The target is a DUF86 domain-containing protein from Archaea.

Target sequence: MKDRVYLLHILESIDLVEEYMRGKSKEDLEENQELQDAIIRRITVIGEAVKNISEELKKANTTIPWTNIAGTRDILVHKYFGVDLNMLWIVINEKLPDLKRKIRSIVQGL

Starting nanobody, numbered sequentially along its chain: EVQLVESGGGLVQPGGSLRLSCAASGGTSIFNIYGWFRQAPGKEREFVAAIDADSGSTAYADSVKGRFTISADNSKNTAYLQMNSLKPEDTAVYYCAKLNDGLQPDWGQGTLVTVSS

Here is the predicted structure of the unmutated complex.
Amino acid sequence: MKDRVYLLHILESIDLVEEYMRGKSKEDLEENQELQDAIIRRITVIGEAVKNISEELKKANTTIPWTNIAGTRDILVHKYFGVDLNMLWIVINEKLPDLKRKIRSIVQGL
Amino acid sequence: EVQLVESGGGLVQPGGSLRLSCAASGGTSIFNIYGWFRQAPGKEREFVAAIDADSGSTAYADSVKGRFTISADNSKNTAYLQMNSLKPEDTAVYYCAKLNDGLQPDWGQGTLVTVSS
């Protein structure tokens, strides 16, 4: 039951990222700090939800590279986040859609 | 946390080639994305290339397109940067980065590439 809540939070956050990016190009993302911050916030929520997924579910679903960000985090707005925008673009357009598909599959099997 | 160790830097003549390696250990990330960046003396660090190690999708800075190729080998937790047709302006310390789940890069210590006759 707890796992299902966190899995749904992941899906909701991915949906929001897709909505924020609808009609947006890579150039739009690069030039819009507010959009960057919103996207980063949603992905941070995804990471936090992943931390709360049970070890049992993670062991049963090894096609997802589950991670846990331990310790201190500095997610404050980075002036140099632009140097990572190419990596963020890949996350938005490739990693999140793949994760969404996998998480939906897990939720359906619950 | 992820530890990254770069290797393969050195001195090379213009037109030459080098292959950089970035071995990752210690942790995993939901994103599995590597990047190469470089910093010349007195300049800001700049993006060179990135790869999604799961799908193989890549991105390159315009200044290196057609000359550099990024690749990854998940069985070795290693990313590579093949640098061909090197120019003096490619001289820099090259840094490997890997995105963690907080969208922060974990950085390697860097490897020096010098392109000079």
């Amino acid at each position: 039951m707890k796992d299902r809540v966190y899995l749904l939070h992941i899906l909701e956050s991915i949906d929001l990222v897709e909505e924020y990016m609808r009609g947006k190009s890579k150039e739009d993302l690069e030039e819009n700090q507010e959009l960057q911050d919103a996207i980063i916030r949603r992905i941070t929520v995804i990471g936090e939800a992943v931390k709360n997924i049970s070890e049992e579910l993670k062991k049963a679903n090894t096609t997802i590279p589950w991670t846990n960000i331990a310790g201190t985090r500095d997610i404050l707005v980075h002036k140099y986040f632009g140097v990572d925008l190419n990596m963020l673009w890949i996350v938005i357009n490739e990693k999140l859609p793949d994760l969404k598909r996998k998480i939906r599959s897990i939720v359906q099997g619950l | 946390e992820v530890q990254l160790v770069e290797s393969g830097g050195g001195l090379v003549q213009p037109g030459g080639s080098l292959r950089l390696s970035c071995a990752a250990s210690g942790g995993t990330s939901i994103f599995n994305i590597y990047g190469w960046f470089r910093q010349a003396p007195g300049k800001e660090r700049e993006f060179v290339a990135a790869i999604d190690a799961d799908s193989g999708s890549t991105a390159y800075a315009d200044s290196v397109k057609g000359r550099f190729t990024i690749s990854a080998d998940n069985s070795k937790n290693t990313a590579y940067l093949q640098m061909n047709s090197l120019k003096p302006e490619d001289t820099a310390v090259y840094y490997c980065a890997k995105l963690n789940d907080g969208l922060q890069p974990d950085w390697g210590q860097g490897t020096l590439v010098t392109v000079s006759s």

Every structure and outcome below comes from a computed prediction of the interface, not from measurement.

## Candidate 1: Ile33 and Ser55

With the binder's Ile33 to Val in CDR1 and Ser55 to Val in CDR2, the complex is predicted to form less readily. Neither this candidate nor the starting design is placed reliably on the target, so contacts cannot explain the loss. The starting design remains the baseline.

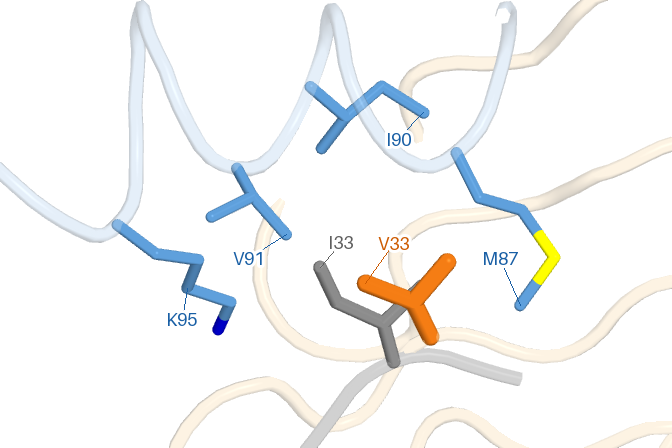
Ile33 to Val near the target's Met87, Ile90, Val91 and Lys95, with the old side chain gray, the new one orange and target residues blue. These views use one predicted model apiece and draw its polar contacts as dashes; only those that persist from model to model count as bonds in the text.

## Candidate 2: Ser55

Against the baseline, Ser55 to Gln wins on predicted affinity. The binder now adopts a well-defined pose, with Gln55 hydrogen bonding to the backbone of the target's Glu94. Glutamine's longer polar side chain probably reaches a partner that serine cannot. This candidate becomes the baseline.

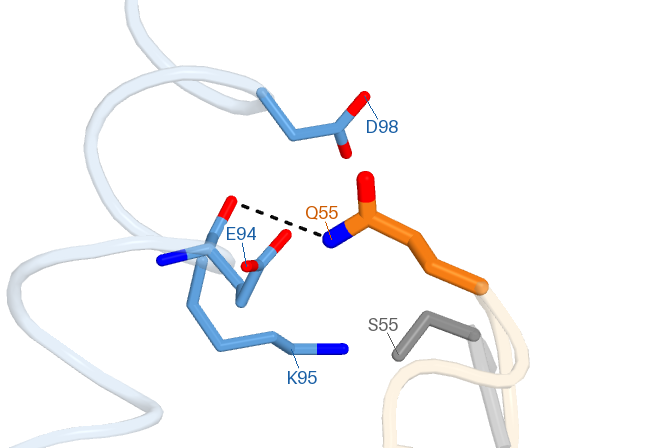
Ser55 to Gln beside the target's Glu94, Lys95 and Asp98.

## Candidate 3: Pro105

With Pro105 to Arg in CDR3, modelled binding underperforms the baseline. Proline only grazes the target's Gly82, Asp84 and Met87, yet the pose becomes uncertain without it. Its rigid ring may matter more for shaping the loop than for contact. Pro105 stays.

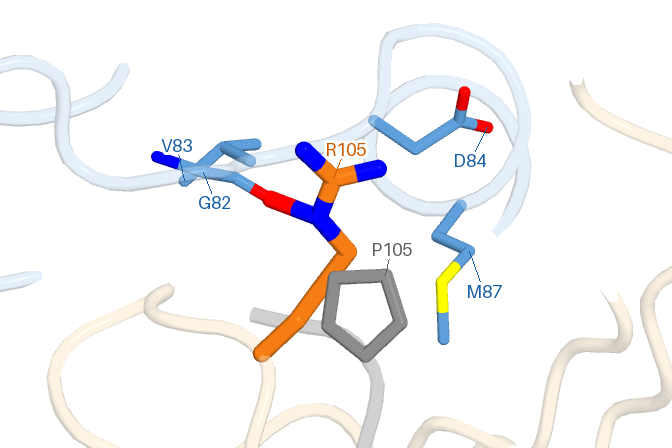
Pro105 to Arg near the target's Gly82, Val83, Asp84 and Met87.

## Candidate 4: Leu103

Following Leu103 to Ser in CDR3, the target is expected to be bound far worse than by the baseline. Leucine rests on a hydrophobic patch formed by the target's Ile40, Ile43, Ile75 and Val83, while the serine candidate has no reliable pose. A small polar group probably cannot cover this patch, and leucine is kept.

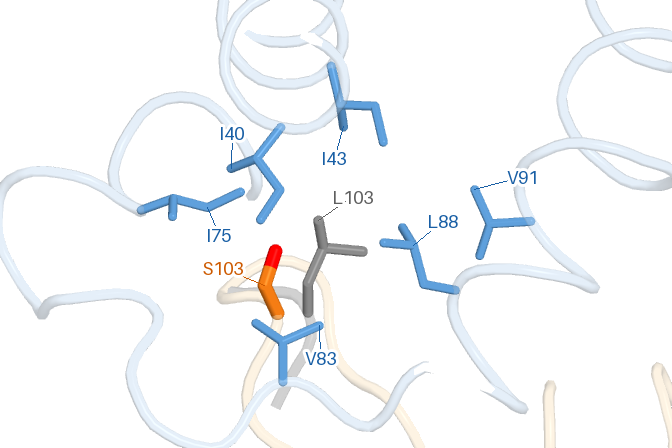
Leu103 to Ser, overlaid on the baseline pose, with the target's Ile40, Ile43, Ile75 and Val83.

## Candidate 5: Asp52

By the model's reckoning, Asp52 to Trp in CDR2 makes a much weaker binder. Aspartate lies against the target's Lys95 and forms a salt bridge with it, whereas tryptophan leaves the placement unresolved. The charge goes too, but the large ring may simply not fit this polar site. The baseline is unchanged.

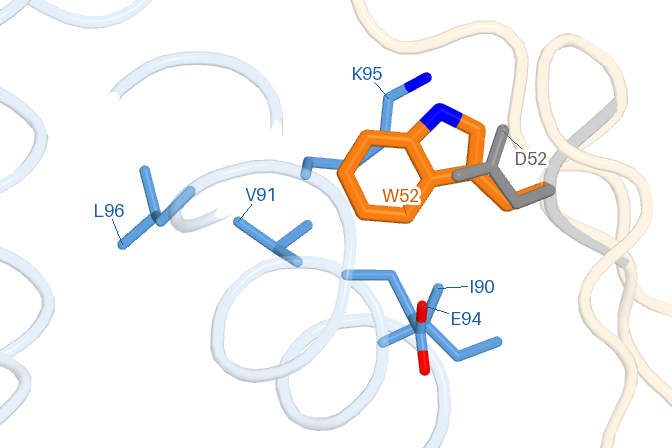
Asp52 to Trp, overlaid on the baseline pose, with the target's Ile90, Glu94 and Lys95.

## Candidate 6: Asp101

With Asp101 to Ser in CDR3, the complex is predicted to form about as readily. Aspartate packs against the target's Asn68 and Gly71, and its backbone hydrogen bonds to that of Thr72. Serine only brushes these residues and Ile75, which suggests the closer contacts contribute little. With no clear gain, Asp101 stays.

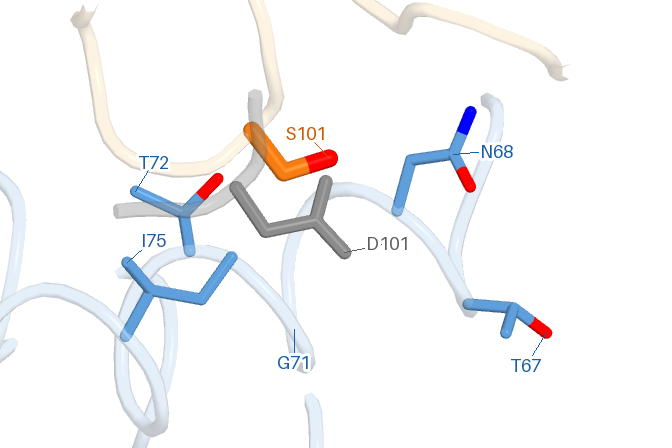
Asp101 to Ser beside the target's Asn68, Gly71, Thr72 and Ile75.

## Candidate 7: Ile30 and Asp54

Ile30 to Val in CDR1, together with Asp54 to Asn in CDR2, loses heavily on predicted affinity. In the baseline, Ile30 leans on the target's Asn68 and Asp54 forms a salt bridge with its Lys95. The candidate has no dependable pose. Either the shorter side chain or the lost charge could be responsible, and neither mutation is kept.

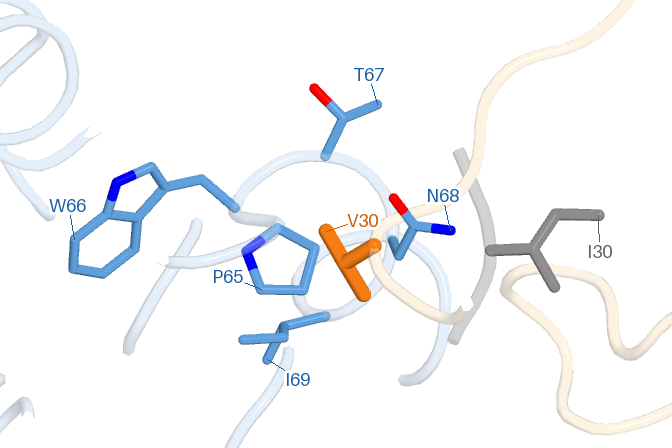
Ile30 to Val, overlaid on the baseline pose, with the target's Pro65, Asn68 and Ile69.

## Candidate 8: Ile33

With Ile33 to Gly, computed binding falls far short of the baseline. Isoleucine sits against the target's Met87, Ile90 and Lys95, and without it the binder has no settled position. Glycine probably leaves a gap over this largely hydrophobic surface and may also loosen CDR1. Ile33 is retained.

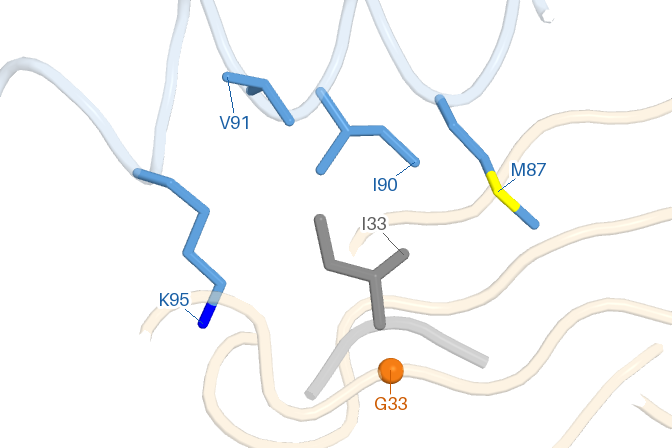
Ile33 to Gly near the target's Met87, Ile90, Val91 and Lys95.

## Candidate 9: Ile30

Following Ile30 to Phe, the target is expected to be bound far better. Isoleucine packs only against the target's Asn68, while phenylalanine also reaches its Pro65, Ile69 and Leu99. The ring appears to fill a hydrophobic pocket that smaller side chains leave open.

Elsewhere, the binder's Thr28 gains a hydrogen bond to Asn68 and its Gln55 settles against Glu94. Its Leu103 and Gln104 lose their packing against the target's Ile43 and Val83, respectively. This candidate becomes the baseline.

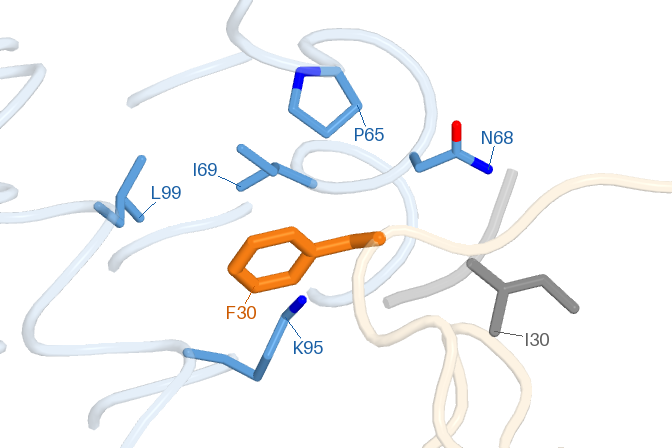
Ile30 to Phe among the target's Pro65, Asn68, Ile69 and Leu99.

## Candidate 10: Ser29

The model rates Ser29 to Phe in CDR1 a much weaker binder than the baseline. Both side chains make only glancing contact with the target's Asn68, so the contacts do not account for the drop. Ser29 stays.

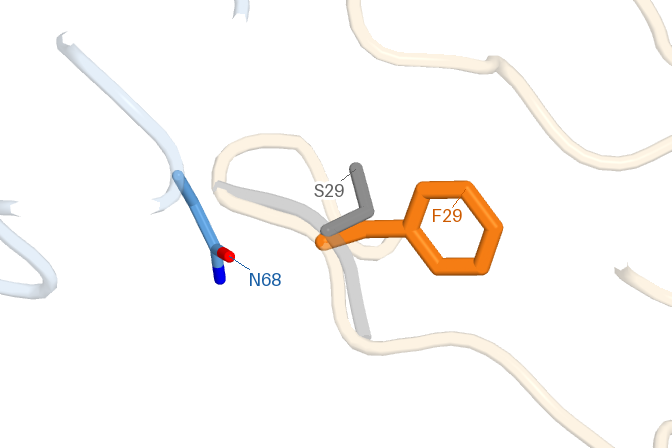
Ser29 to Phe near the target's Asn68.

## Candidate 11: Phe31

With Phe31 to Met in CDR1, the complex is predicted to form much less readily. The backbone hydrogen bond to the target's Lys95 survives, but the packing against its Thr72 and Val91 disappears. Methionine is also hydrophobic, so the broad, rigid shape of the ring is probably what counts. Phe31 is kept.

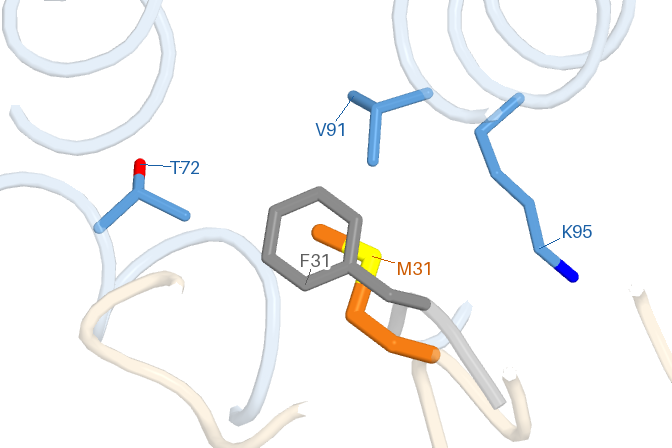
Phe31 to Met beside the target's Thr72, Val91 and Lys95.

## Candidate 12: Phe30 and Asp52

Phe30 to Ser with Asp52 to Asn loses by a wide margin on predicted affinity, and the pose is no longer reliable. The first mutation takes the ring away from the target's Pro65, Asn68, Ile69 and Leu99. The second removes a charge that pairs with the target's Lys95 but also sits close to the like charge of Glu94. This candidate cannot separate the two effects, and both mutations are discarded.

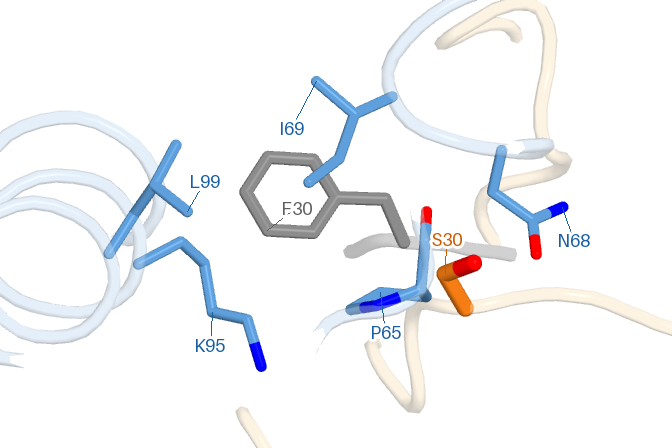
Phe30 to Ser, overlaid on the baseline pose, with the target's Pro65, Asn68, Ile69 and Leu99.

## Candidate 13: Ile51

With Ile51 to Arg in CDR2, modelled binding roughly parallels the baseline. Either residue scarcely meets the target's Ile90, which may explain why so different a side chain is tolerated. The binder's Asp52 gains packing against the target's Glu94, and its Ser57 gains a backbone hydrogen bond to the same residue, without evident benefit. Ile51 stays.

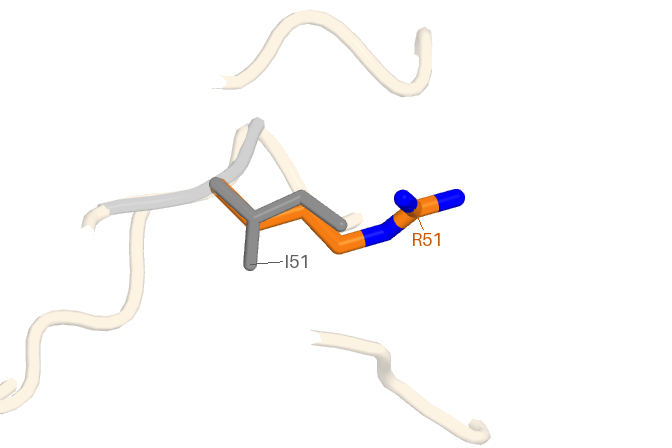
Ile51 to Arg, with no target residue close enough to be drawn.

## Candidate 14: Ser57

Following Ser57 to Asn in CDR2, the target is expected to be bound about as well as by the baseline. Both residues hydrogen bond to the target's Glu94 and lie against it, so either small polar side chain seems to serve. The baseline keeps serine.

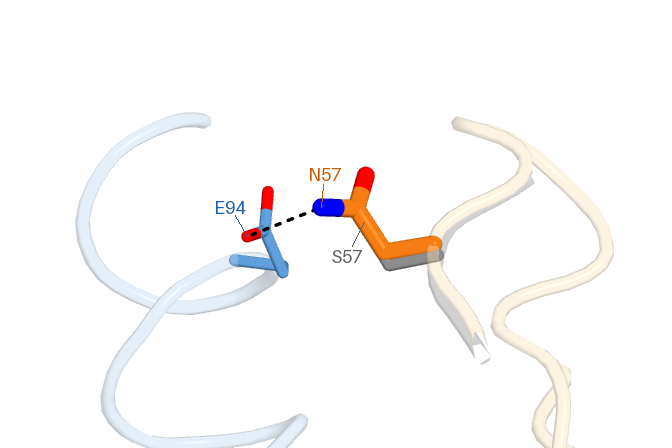
Ser57 to Asn beside the target's Glu94.

## Candidate 15: Leu103

By the model's reckoning, Leu103 to His gives a far weaker binder. Leucine covers the target's Ile40 and Ile75 in this baseline, and histidine leaves no trustworthy pose. Histidine has the bulk that serine lacks but is also polar, so the patch appears to need hydrophobic character. Leu103 is retained.

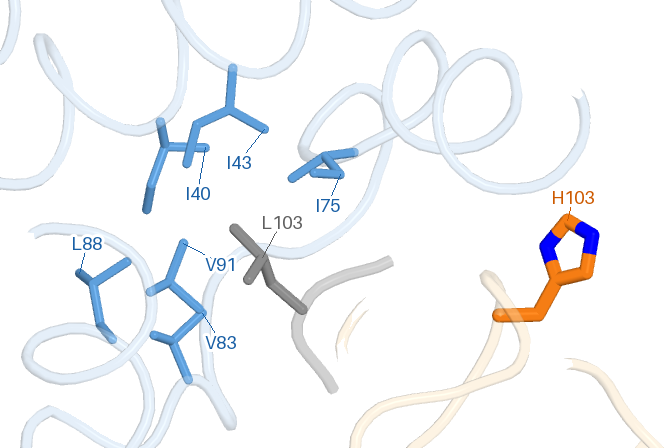
Leu103 to His, overlaid on the baseline pose, with the target's Ile40, Ile43, Ile75 and Val83.

## Candidate 16: Asp52 and Gly102

With Asp52 to Ser in CDR2 and Gly102 to Phe in CDR3, the complex is predicted to form more readily. Ser52 gives up the salt bridge with the target's Lys95 but replaces the like-charge encounter with Glu94 by a hydrogen bond. Where glycine only skims the target's Ile75, Phe102 packs against its Asp74 and His78.

The binder's Gln55 trades its hydrogen bond to the Glu94 backbone for one to the target's Asp98, and its Ser57 adds a backbone hydrogen bond to Glu94. Relieved repulsion and added packing could both help, so neither mutation can be credited alone. Both enter the baseline.

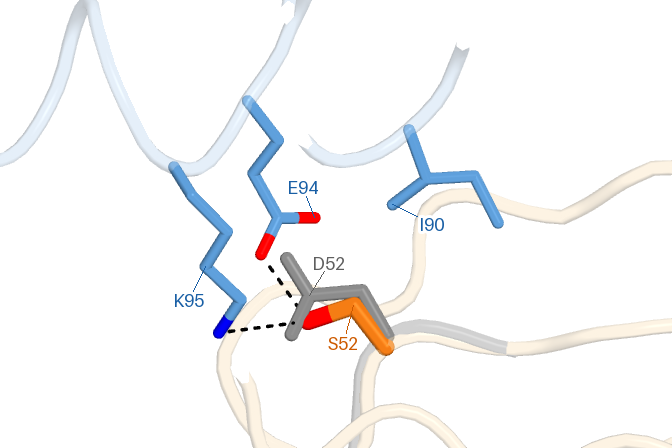
Asp52 to Ser near the target's Ile90, Glu94 and Lys95.

## Candidate 17: Phe30

Against this baseline, Phe30 to Ser loses heavily on predicted affinity. Without the ring on the target's Pro65, Asn68, Ile69 and Leu99, the pose again becomes uncertain. This suggests that the same mutation could account for the loss in candidate 12 whatever Asn52 contributes. Phe30 stays.

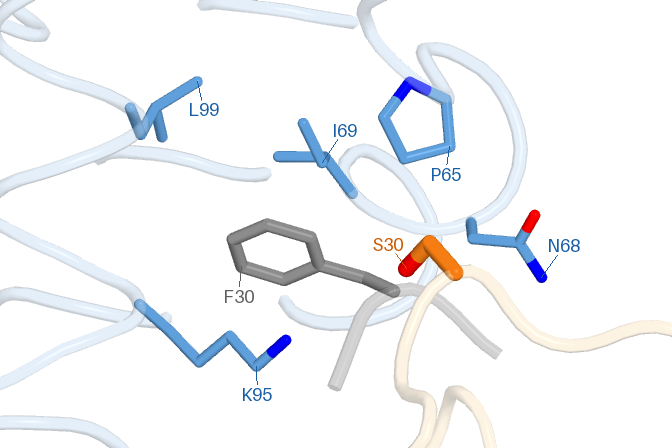
Phe30 to Ser, overlaid on the baseline pose, among the target's Pro65, Asn68, Ile69 and Leu99.

## The resulting design

The best design overall is candidate 16, which carries Ile30 to Phe, Asp52 to Ser, Ser55 to Gln and Gly102 to Phe. It is predicted to bind far better than the starting design, with a confidently modelled interface.

Final sequence: EVQLVESGGGLVQPGGSLRLSCAASGGTSFFNIYGWFRQAPGKEREFVAAISADQGSTAYADSVKGRFTISADNSKNTAYLQMNSLKPEDTAVYYCAKLNDFLQPDWGQGTLVTVSS

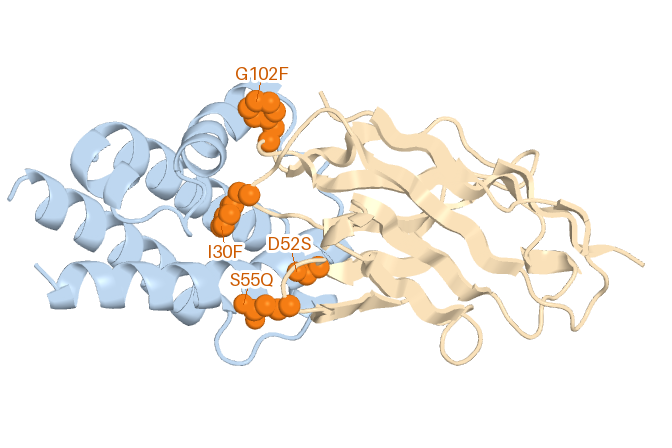
The whole final complex, with the target pale blue, the binder pale orange and side chains that differ from the start as orange spheres.

## What this target wants

The predictions favor hydrophobic anchors on a largely helical surface. In CDR1, that means phenylalanine at 30 against the target's Pro65, Ile69 and Leu99, phenylalanine at 31 against its Thr72 and Val91, and isoleucine at 33 over its Met87 and Ile90. In CDR3, they favor leucine at 103 against the target's Ile75 and Val83, with proline retained at 105. Phe102 extends the packing, though it is tested only alongside Ser52. The binder's Leu99 and framework Phe37 also rest on the target's Met87, but are untested.

Around the target's Glu94, Lys95 and Asp98, the predictions favor a polar CDR2, with glutamine at 55 and small hydrogen-bonding residues at 52 and 57. Of the binder's salt bridges to Lys95, the one from Asp54 remains, while the one from Asp52 appears dispensable. Binder positions 51, 57 and 101 tolerate the mutations tried without clear gain.

The predictions argue against shrinking the anchors or making them polar, against exchanging Phe31 for a flexible chain, and against bulky aromatics at binder positions 29 and 52.